# An antibody Fv against the C-terminal face of a ferredoxin domain

A glutamate stands out from a helix near the target's C terminus, with a lysine next in sequence and hydrophobic side chains close by. The target is a (2Fe-2S) ferredoxin domain-containing protein from Bacillota, possibly just one domain of it, and the binder is an antibody Fv. All structures and binding outcomes here were computed, not measured.

Target: MVIQVCIGSACHLKGSYEVIQTLKGLIITHGLEKKVTLQSSFCLGICGKSVSIKVDDQVLSLKPDEVVDFFEKNVLEVING

Starting Fv: VH: QVQLVQSGAEVKKPGASVKVSCKASGYTSDENIMHWVRQAPGQGLEWMGRILVSLNITKYAPRLQDRVTMTRDTSTSTVYMELSSLRSEDTAVYYCASRADRRQYWGQGTTVTVSS VL: DVVMTQSPLSLPVTLGQPASISCKSSQSLVNLNGRTLLNWFQQRPGQSPRRLIYQASNRSPGVPDRFSGSGSGTDFTLKISRVEAEDVGVYYCLQTLYTPYLFGQGTRLEIK

Structure prediction before any mutation:
Amino acid sequence: MVIQVCIGSACHLKGSYEVIQTLKGLIITHGLEKKVTLQSSFCLGICGKSVSIKVDDQVLSLKPDEVVDFFEKNVLEVING
Amino acid sequence: QVQLVQSGAEVKKPGASVKVSCKASGYTSDENIMHWVRQAPGQGLEWMGRILVSLNITKYAPRLQDRVTMTRDTSTSTVYMELSSLRSEDTAVYYCASRADRRQYWGQGTTVTVSS
Amino acid sequence: DVVMTQSPLSLPVTLGQPASISCKSSQSLVNLNGRTLLNWFQQRPGQSPRRLIYQASNRSPGVPDRFSGSGSGTDFTLKISRVEAEDVGVYYCLQTLYTPYLFGQGTRLEIK
Repeated sequence: MVIQVCIGSACHLKGSYEVIQTLKGLIITHGLEKKVTLQSSFCLGICGKSVSIKVDDQVLSLKPDEVVDFFEKNVLEVING
Repeated sequence: QVQLVQSGAEVKKPGASVKVSCKASGYTSDENIMHWVRQAPGQGLEWMGRILVSLNITKYAPRLQDRVTMTRDTSTSTVYMELSSLRSEDTAVYYCASRADRRQYWGQGTTVTVSS
Repeated sequence: DVVMTQSPLSLPVTLGQPASISCKSSQSLVNLNGRTLLNWFQQRPGQSPRRLIYQASNRSPGVPDRFSGSGSGTDFTLKISRVEAEDVGVYYCLQTLYTPYLFGQGTRLEIK
């Protein structure tokens, strides 16, 4: 699984650093370093209300306070069944 | 292998608080989320919230958010659910539940009775 | 909040006959990976709930193959191909895509 987080100027102002740090912590804490690749990108093709992220081929917007719920539903559910 | 054992039944008066414990054993999963679900007599199931144990991050049902607190003690593999300002409608069986090894596990339930 | 609606609420069944329980959600339960976060639970009299089906159609370990789940997006079905006496209890659907997590009202399965 590849997760890309937008680090462009607009996304930085919306909290991309906090999104990245929270995702890193979750990946490490769940022992998923070999199963989940976290990357940064300057352009994901969507300029939205919050931080743009790409999960494999899907692009969405994510607020920093939504990262834990996102991870449970879209990372843990895929890996844990 | 995984077992969830909850604390015993409690009788409380309105306005009091209750703290129910849930101890996990045989825990070998890469899953570390504990959910709490309650069931009033003769009623359906109500999700109360969950705690992400490793990071101590909680999410509560909005209806209970002002009265529920979930905590952990990692040294004893125990999660706690505390419900404050108890009312008669809080009379229920309270369950903890988690996933481990692609299986879902439930505690035996803890009966909490709130009566005047 | 996502509304979960089960039907029927009461289901009397003759031993050995099939049973079918419907669950509908007010919103799609499909996540980013194409997985459907709809679960089915069984609660036998006096017992804790147990999960029968996860991700709409996958049986949990130890669940007999007479139980099957199907459905897409918002409309889901739990089927029991041949009802046994041990199947008596209340059946709940649960969505786990949106917080708060919400159960259906339950379907009481009884033997005629």

Numbering is sequential along each chain. H: and L: mark the Fv's heavy and light chains, and target residues have no prefix.

In the starting model, that glutamate, Glu72, formed a salt bridge with H:Arg50. H:Lys59 paired with Asp69 and H:Arg99 with Glu77, while CDR-L1 hydrogen-bonded to the backbone of Lys73 and Asn74. Each step was built on the baseline, the best design up to that point, and compared with it.

## The light-chain loops beside Lys73 and Asn74

Step 1, L:p.Tyr101Asp, was predicted to be equivalent to the baseline and was not kept. This CDR-L3 tyrosine had only grazed Glu72 and Lys73, whereas aspartate formed a salt bridge with Lys73. The lysine's backbone hydrogen bond moved from L:Leu97 to L:Thr96, and H:Ile33 lost its packing against Glu72, so gains and losses may have cancelled.

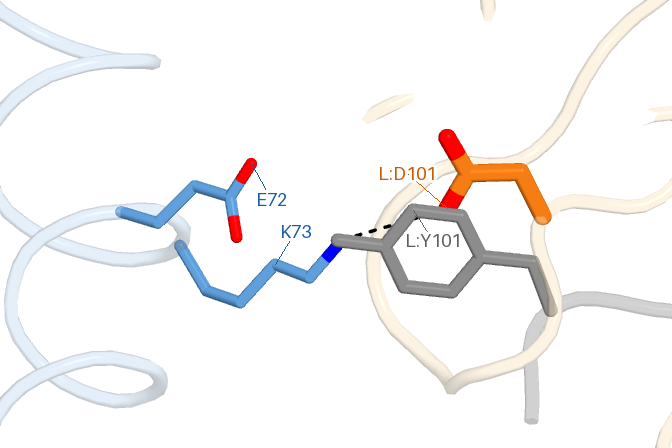
L:p.Tyr101Asp beside Glu72 and Lys73, with the old side chain gray, the new one orange and target residues blue. Throughout, dashed lines are the polar contacts of just the one model drawn; a bond that most other predictions lack is treated as absent in the text.

In step 2, H:p.Glu31Ser + L:p.Leu32Ile outperformed the baseline in predicted binding and replaced it. In CDR-H1, a glutamate skimming Leu76 and Asn80 became a serine with no persistent contact. In CDR-L1, leucine had lain against Leu60, Phe70 and Asn74. Isoleucine traded Phe70 for Val55, and the backbone hydrogen bond moved from Asn74 to Gln58.

Elsewhere, H:His35 replaced H:Arg50 as a partner of Glu72, and H:Ser54 bonded to Thr29. Removing an acid facing an acidic surface could have helped, as could the repacking, but neither mutation was tested alone.

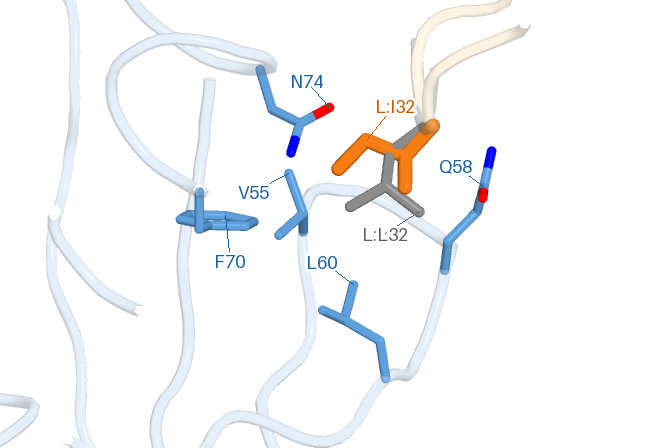
L:p.Leu32Ile with Val55, Gln58, Leu60, Phe70 and Asn74.

## Around Glu72

The step 3 variant, H:p.His35Lys, looked like a worse binder in the prediction and was dropped. The CDR-H1 histidine had hydrogen-bonded to Glu72, and with lysine the complex could not be modelled reliably. A positive charge seems a natural partner for glutamate, but a long, flexible chain may fit poorly where a compact ring sat.

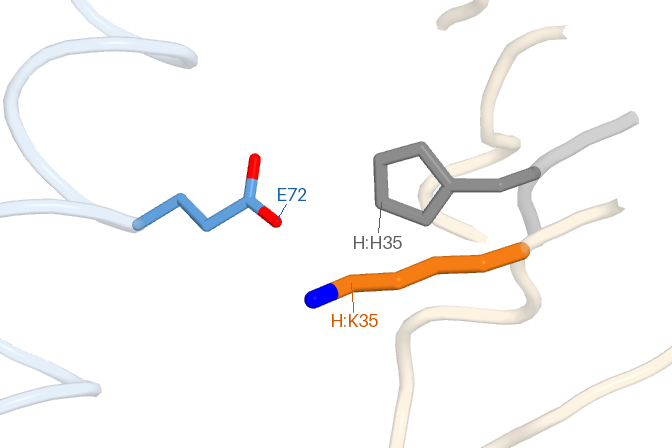
H:p.His35Lys near Glu72.

After step 4, H:p.His35Pro + L:p.Tyr101Arg, predicted affinity was lower, and the baseline stood. Both original residues had been hydrogen-bonding to Glu72. Proline made no lasting contact, while arginine formed salt bridges with Glu72 and Glu77. H:Arg50 swung from Asp69 to Glu72, and H:Leu52 left Leu26. The new ion pairs apparently did not repay these losses, though the blame cannot be divided between the mutations.

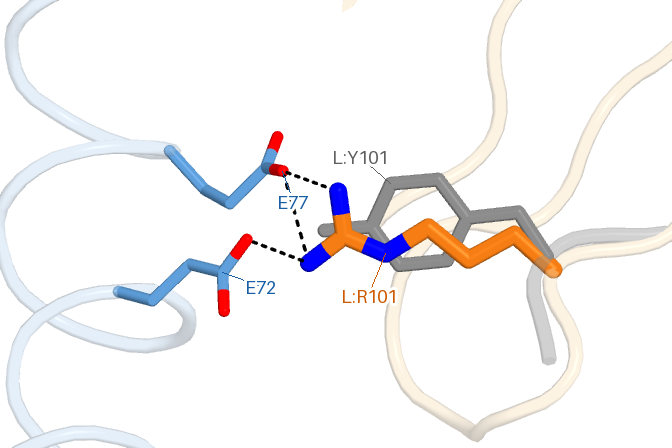
L:p.Tyr101Arg with Glu72 and Glu77, the old binder superposed on the new pose.

Step 5, L:p.Leu32's successor and the CDR-L3 tyrosine changed together as L:p.Ile32His + L:p.Tyr101Glu, was a probable impairment by prediction and was discarded. Histidine packed against Leu60, Phe70 and Asn74 but gave up Val55. Glutamate paired with Lys73, yet lay close to the like charges of Glu72 and Glu77, and the H:His35 bond to Glu72 disappeared. Repulsion may have contributed, although aspartate had been tolerated here on the earlier baseline, and the histidine could also be responsible.

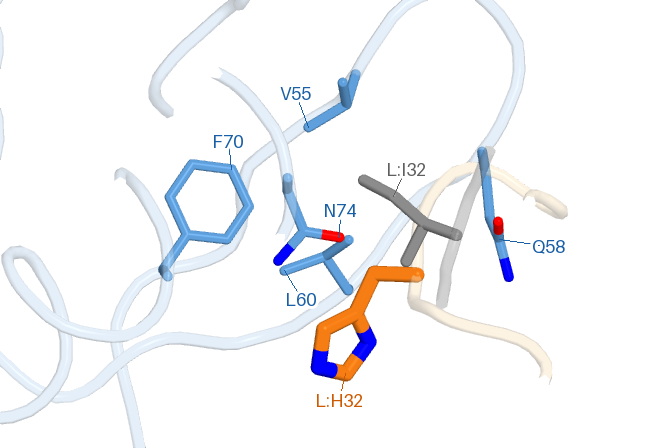
L:p.Ile32His with Val55, Gln58, Leu60, Phe70 and Asn74.

## CDR-L3 and the flanks of the site

Swapping in L:p.Tyr98Glu at step 6 was expected to leave an equally good binder, and it was not adopted. Neither side chain at this CDR-L3 position held a consistent target contact, which probably explains the tolerance. The neighbouring L:Thr99 lost its hydrogen bond to Asp69 at no evident cost.

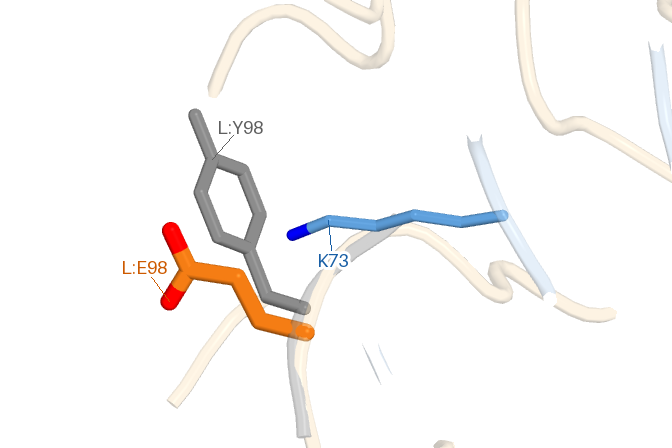
L:p.Tyr98Glu, with Lys73 shown.

Step 7, L:p.Thr99Gln, computed as worse than the baseline and was rejected. Threonine had bonded to Asp69, and the glutamine variant gave no trustworthy binding pose. Since that bond had been dispensable in step 6, the longer side chain or a change in CDR-L3 shape is a likelier cause.

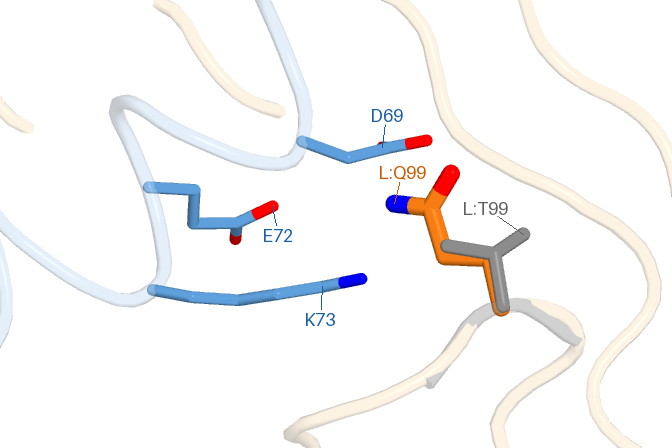
L:p.Thr99Gln near Asp69, Glu72 and Lys73, the variant superposed on the earlier design's pose.

In step 8, H:p.Ser29Asn + L:p.Ile32Val underperformed the baseline in modelled binding and was set aside. The CDR-H1 serine had rested against His30, and the isoleucine against Val55, Leu60 and Asn74. The variant could not be placed with confidence. Valine may be too short for its patch, or asparagine too large beside His30, and the pairing leaves both possibilities open.

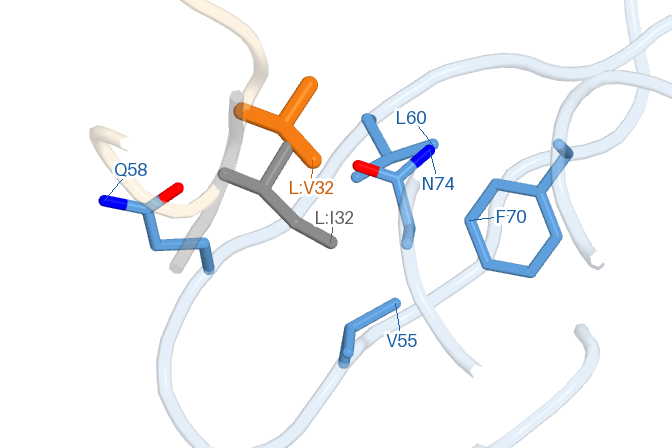
L:p.Ile32Val with Val55, Gln58, Leu60, Phe70 and Asn74.

## The heavy chain between His30 and Val68

The step 9 variant, H:p.Leu52Ile, looked like a poorer binder in the calculation and was not retained. This CDR-H2 leucine had touched both Leu26 and Val68, and its isomer yielded no dependable pose. Size and hydrophobicity were essentially unchanged, which suggests that branching next to the backbone is awkward here.

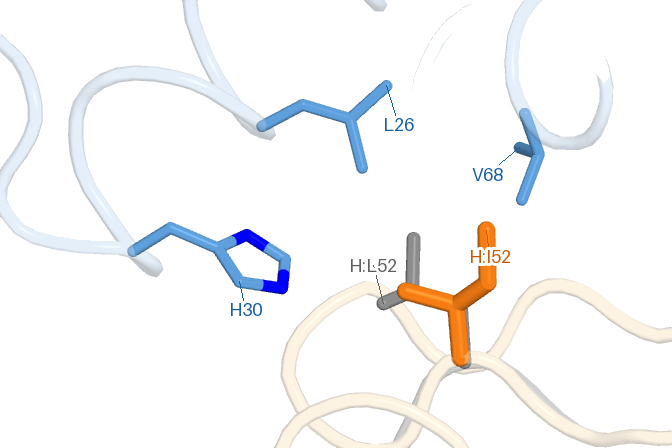
H:p.Leu52Ile near Leu26, His30 and Val68, the variant superposed on the earlier design's pose.

After step 10, H:p.Ile33Phe, predicted affinity was higher, and this became the baseline. The CDR-H1 isoleucine had packed only against Glu72, whereas the ring spanned Val68, Glu72 and Leu76. It probably filled spare room along the helix, covering hydrophobic surface on either side of the glutamate. H:Leu55 also reached Leu26, L:Arg35 reached Val78 and L:Tyr101 settled against Lys73, though H:Ser54 released Thr29.

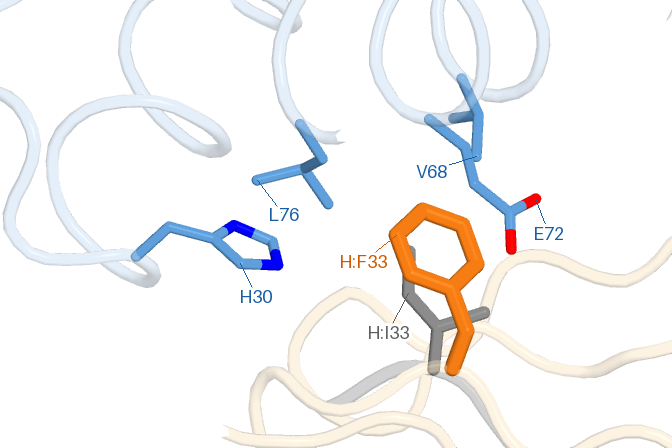
H:p.Ile33Phe with His30, Val68, Glu72 and Leu76.

## The C-terminal helix and tail

Step 11, H:p.Asp101Glu, was a probable wash in the prediction and was not carried forward. The CDR-H3 aspartate had no regular partner, and glutamate merely brushed Asn80. A little extra length with the same charge seemed to matter little at this edge.

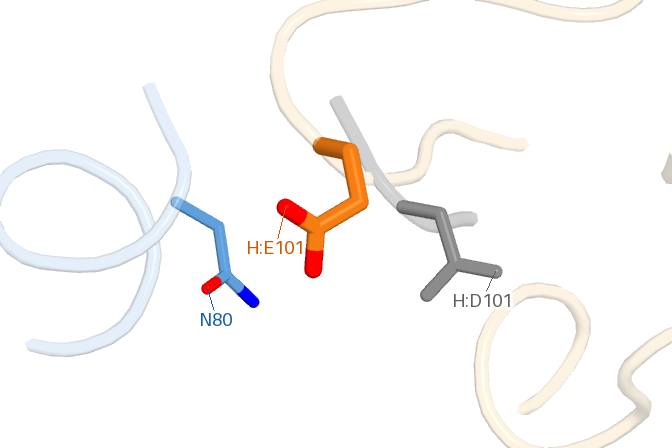
H:p.Asp101Glu beside Asn80.

Introducing L:p.Leu37Val at step 12 was expected to weaken binding, so leucine stayed. This CDR-L1 residue had lain across Lys73 and Glu77, a helical turn apart, while valine scarcely reached Lys73. Charged side chains have nonpolar stems, and covering these probably takes leucine's length.

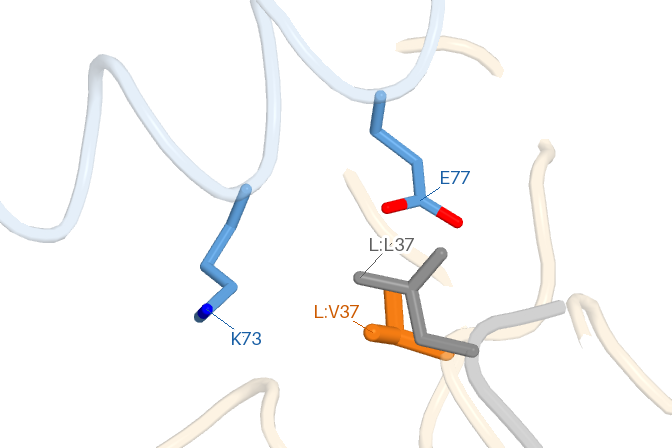
L:p.Leu37Val with Lys73 and Glu77.

Step 13, H:p.Phe33Val, was predicted to be worse and was dropped. The ring's packing across Val68, Glu72 and Leu76 shrank to glancing contacts with His30 and Leu76. H:His35 lost Glu72 to H:Arg50, and H:Leu52 left Val68. Phenylalanine had now beaten both isoleucine and valine, consistent with a space that rewards bulk.

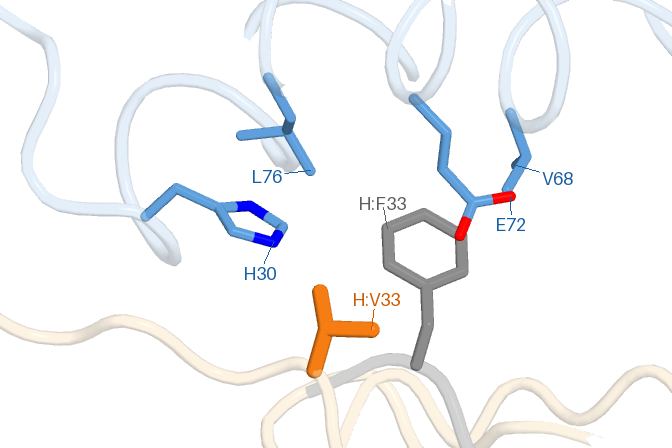
H:p.Phe33Val with His30, Val68, Glu72 and Leu76.

In step 14, H:p.Arg102Glu fell short of the baseline in predicted binding and was discarded. The CDR-H3 arginine had packed against Asn80 and donated a hydrogen bond to its backbone. Glutamate cannot donate that bond and hardly met the residue. Its charge may also be unwelcome near the target's acidic end.

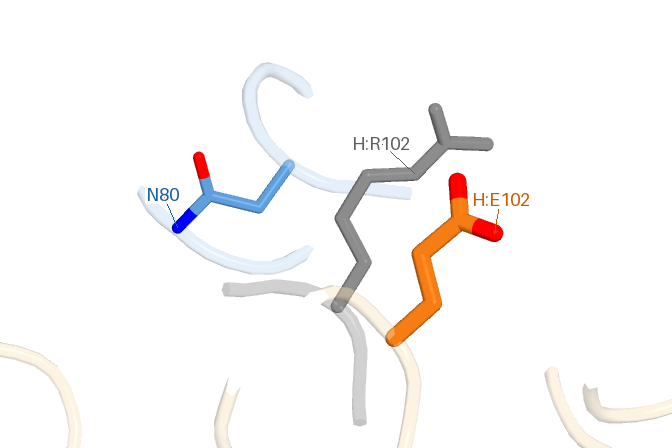
H:p.Arg102Glu beside Asn80.

## The His30 edge and back along the helix

The step 15 variant, H:p.Ser31Lys, looked neither better nor worse in the prediction, and serine remained. By this stage the serine had a backbone hydrogen bond to His30, which lysine reduced to a passing contact. That bond apparently contributed little.

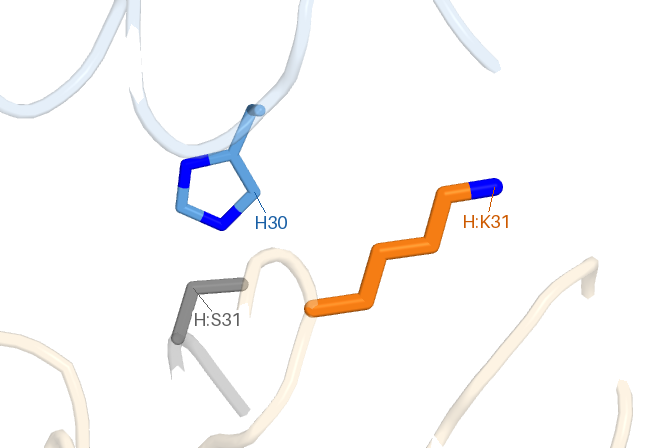
H:p.Ser31Lys near His30, the old binder superposed on the new pose.

After step 16, H:p.Leu52Glu, computed affinity was higher, and the variant became the baseline. Leucine had by now been touching only Val68. Glutamate packed against both Leu26 and Val68 and hydrogen-bonded to His30. Unbranched near the backbone, unlike isoleucine, it seemed to offer a stem for the hydrophobic residues and a polar tip for the histidine. H:Phe33 also gained His30 and Phe71, and H:Ser54 recovered Thr29.

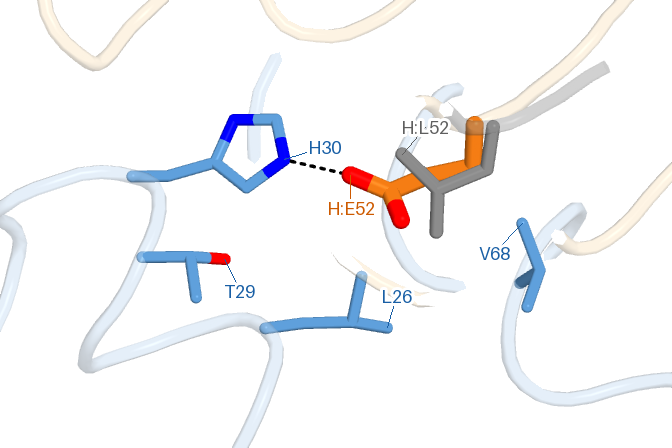
H:p.Leu52Glu with Leu26, Thr29, His30 and Val68.

Step 17, H:p.Asn32Ser + H:p.Ile57Val, was modelled as a probable draw and was not adopted. In CDR-H1, serine grazed His30 just as asparagine had, and in CDR-H2 valine kept isoleucine's packing against Val68. H:Ser31 gained a backbone bond to His30 while H:Arg50 left Val68. The smaller side chains seemed to do much the same work.

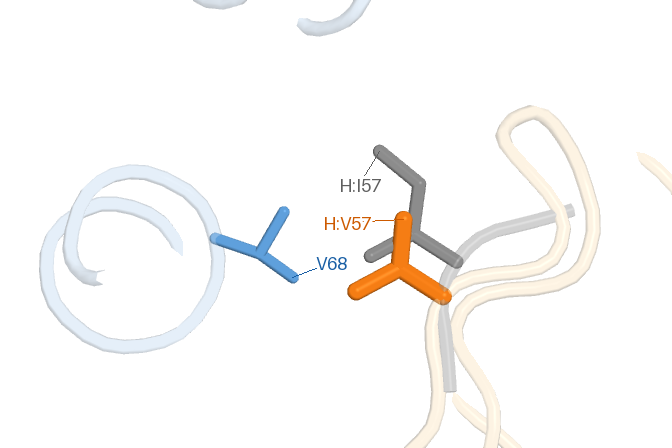
H:p.Ile57Val against Val68.

Swapping in L:p.Tyr101Phe at step 18 was expected to leave binding about as strong, and tyrosine was retained. Without the hydroxyl, the hydrogen bond to Glu72 vanished and the packing against Lys73 became marginal. H:Arg102 gained a backbone bond to Asn80. Either that compensated or, as step 1 also suggested, the tyrosine was not essential.

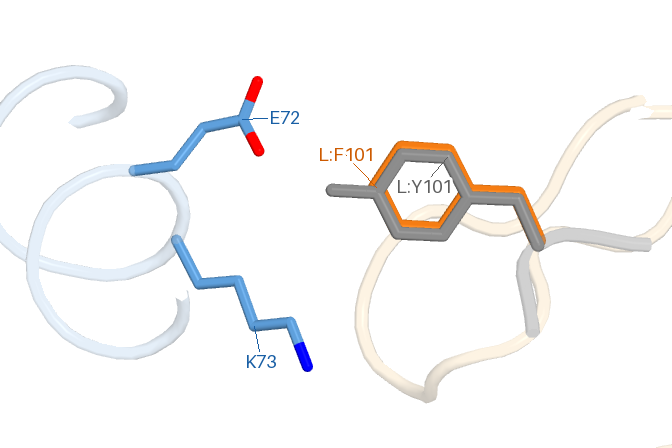
L:p.Tyr101Phe with Glu72 and Lys73.

## The whole interface

The best design was the step 16 variant, carrying H:p.Glu31Ser + H:p.Ile33Phe + H:p.Leu52Glu + L:p.Leu32Ile. It was predicted to bind far better than the starting Fv, although its modelled interface was only moderately confident.

Final Fv: VH: QVQLVQSGAEVKKPGASVKVSCKASGYTSDSNFMHWVRQAPGQGLEWMGRIEVSLNITKYAPRLQDRVTMTRDTSTSTVYMELSSLRSEDTAVYYCASRADRRQYWGQGTTVTVSS VL: DVVMTQSPLSLPVTLGQPASISCKSSQSLVNINGRTLLNWFQQRPGQSPRRLIYQASNRSPGVPDRFSGSGSGTDFTLKISRVEAEDVGVYYCLQTLYTPYLFGQGTRLEIK

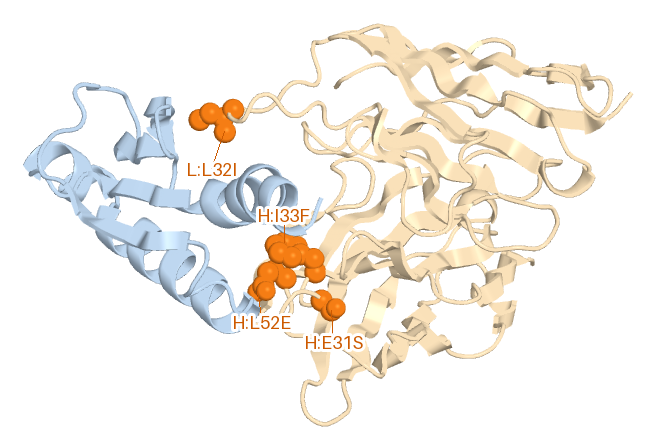
The final complex, with the target pale blue, the binder pale orange and side chains that differ from the start as orange spheres.

The predictions favored a binder that fills the space between His30 and the Glu72 helix. That meant a large aromatic at H:33, against Val68, Phe71, Glu72 and Leu76, and glutamate at H:52, packing against Leu26 and Val68 while bonding to His30. On the light chain, they favored leucine at L:37 across Lys73 and Glu77. Isoleucine at L:32, beside Leu60, was favored too, though it was only tested alongside other mutations.

Among polar positions, the models preferred histidine at H:35 facing Glu72, arginine at H:102 beside Asn80 and threonine at L:99. The salt bridges from H:Arg50 and H:Lys59 to Asp69, and from H:Arg99 to Glu77, were present in both the starting and final models, but those residues were never mutated. H:31, H:32, H:57, H:101 and L:98 tolerated some change.

The predictions argued against valine at H:33 or L:37, isoleucine at H:52, longer side chains at H:35 or L:99, and an acid at H:102. New salt bridges from L:101 never came with a predicted gain, so the models favored close fit over added charge pairs.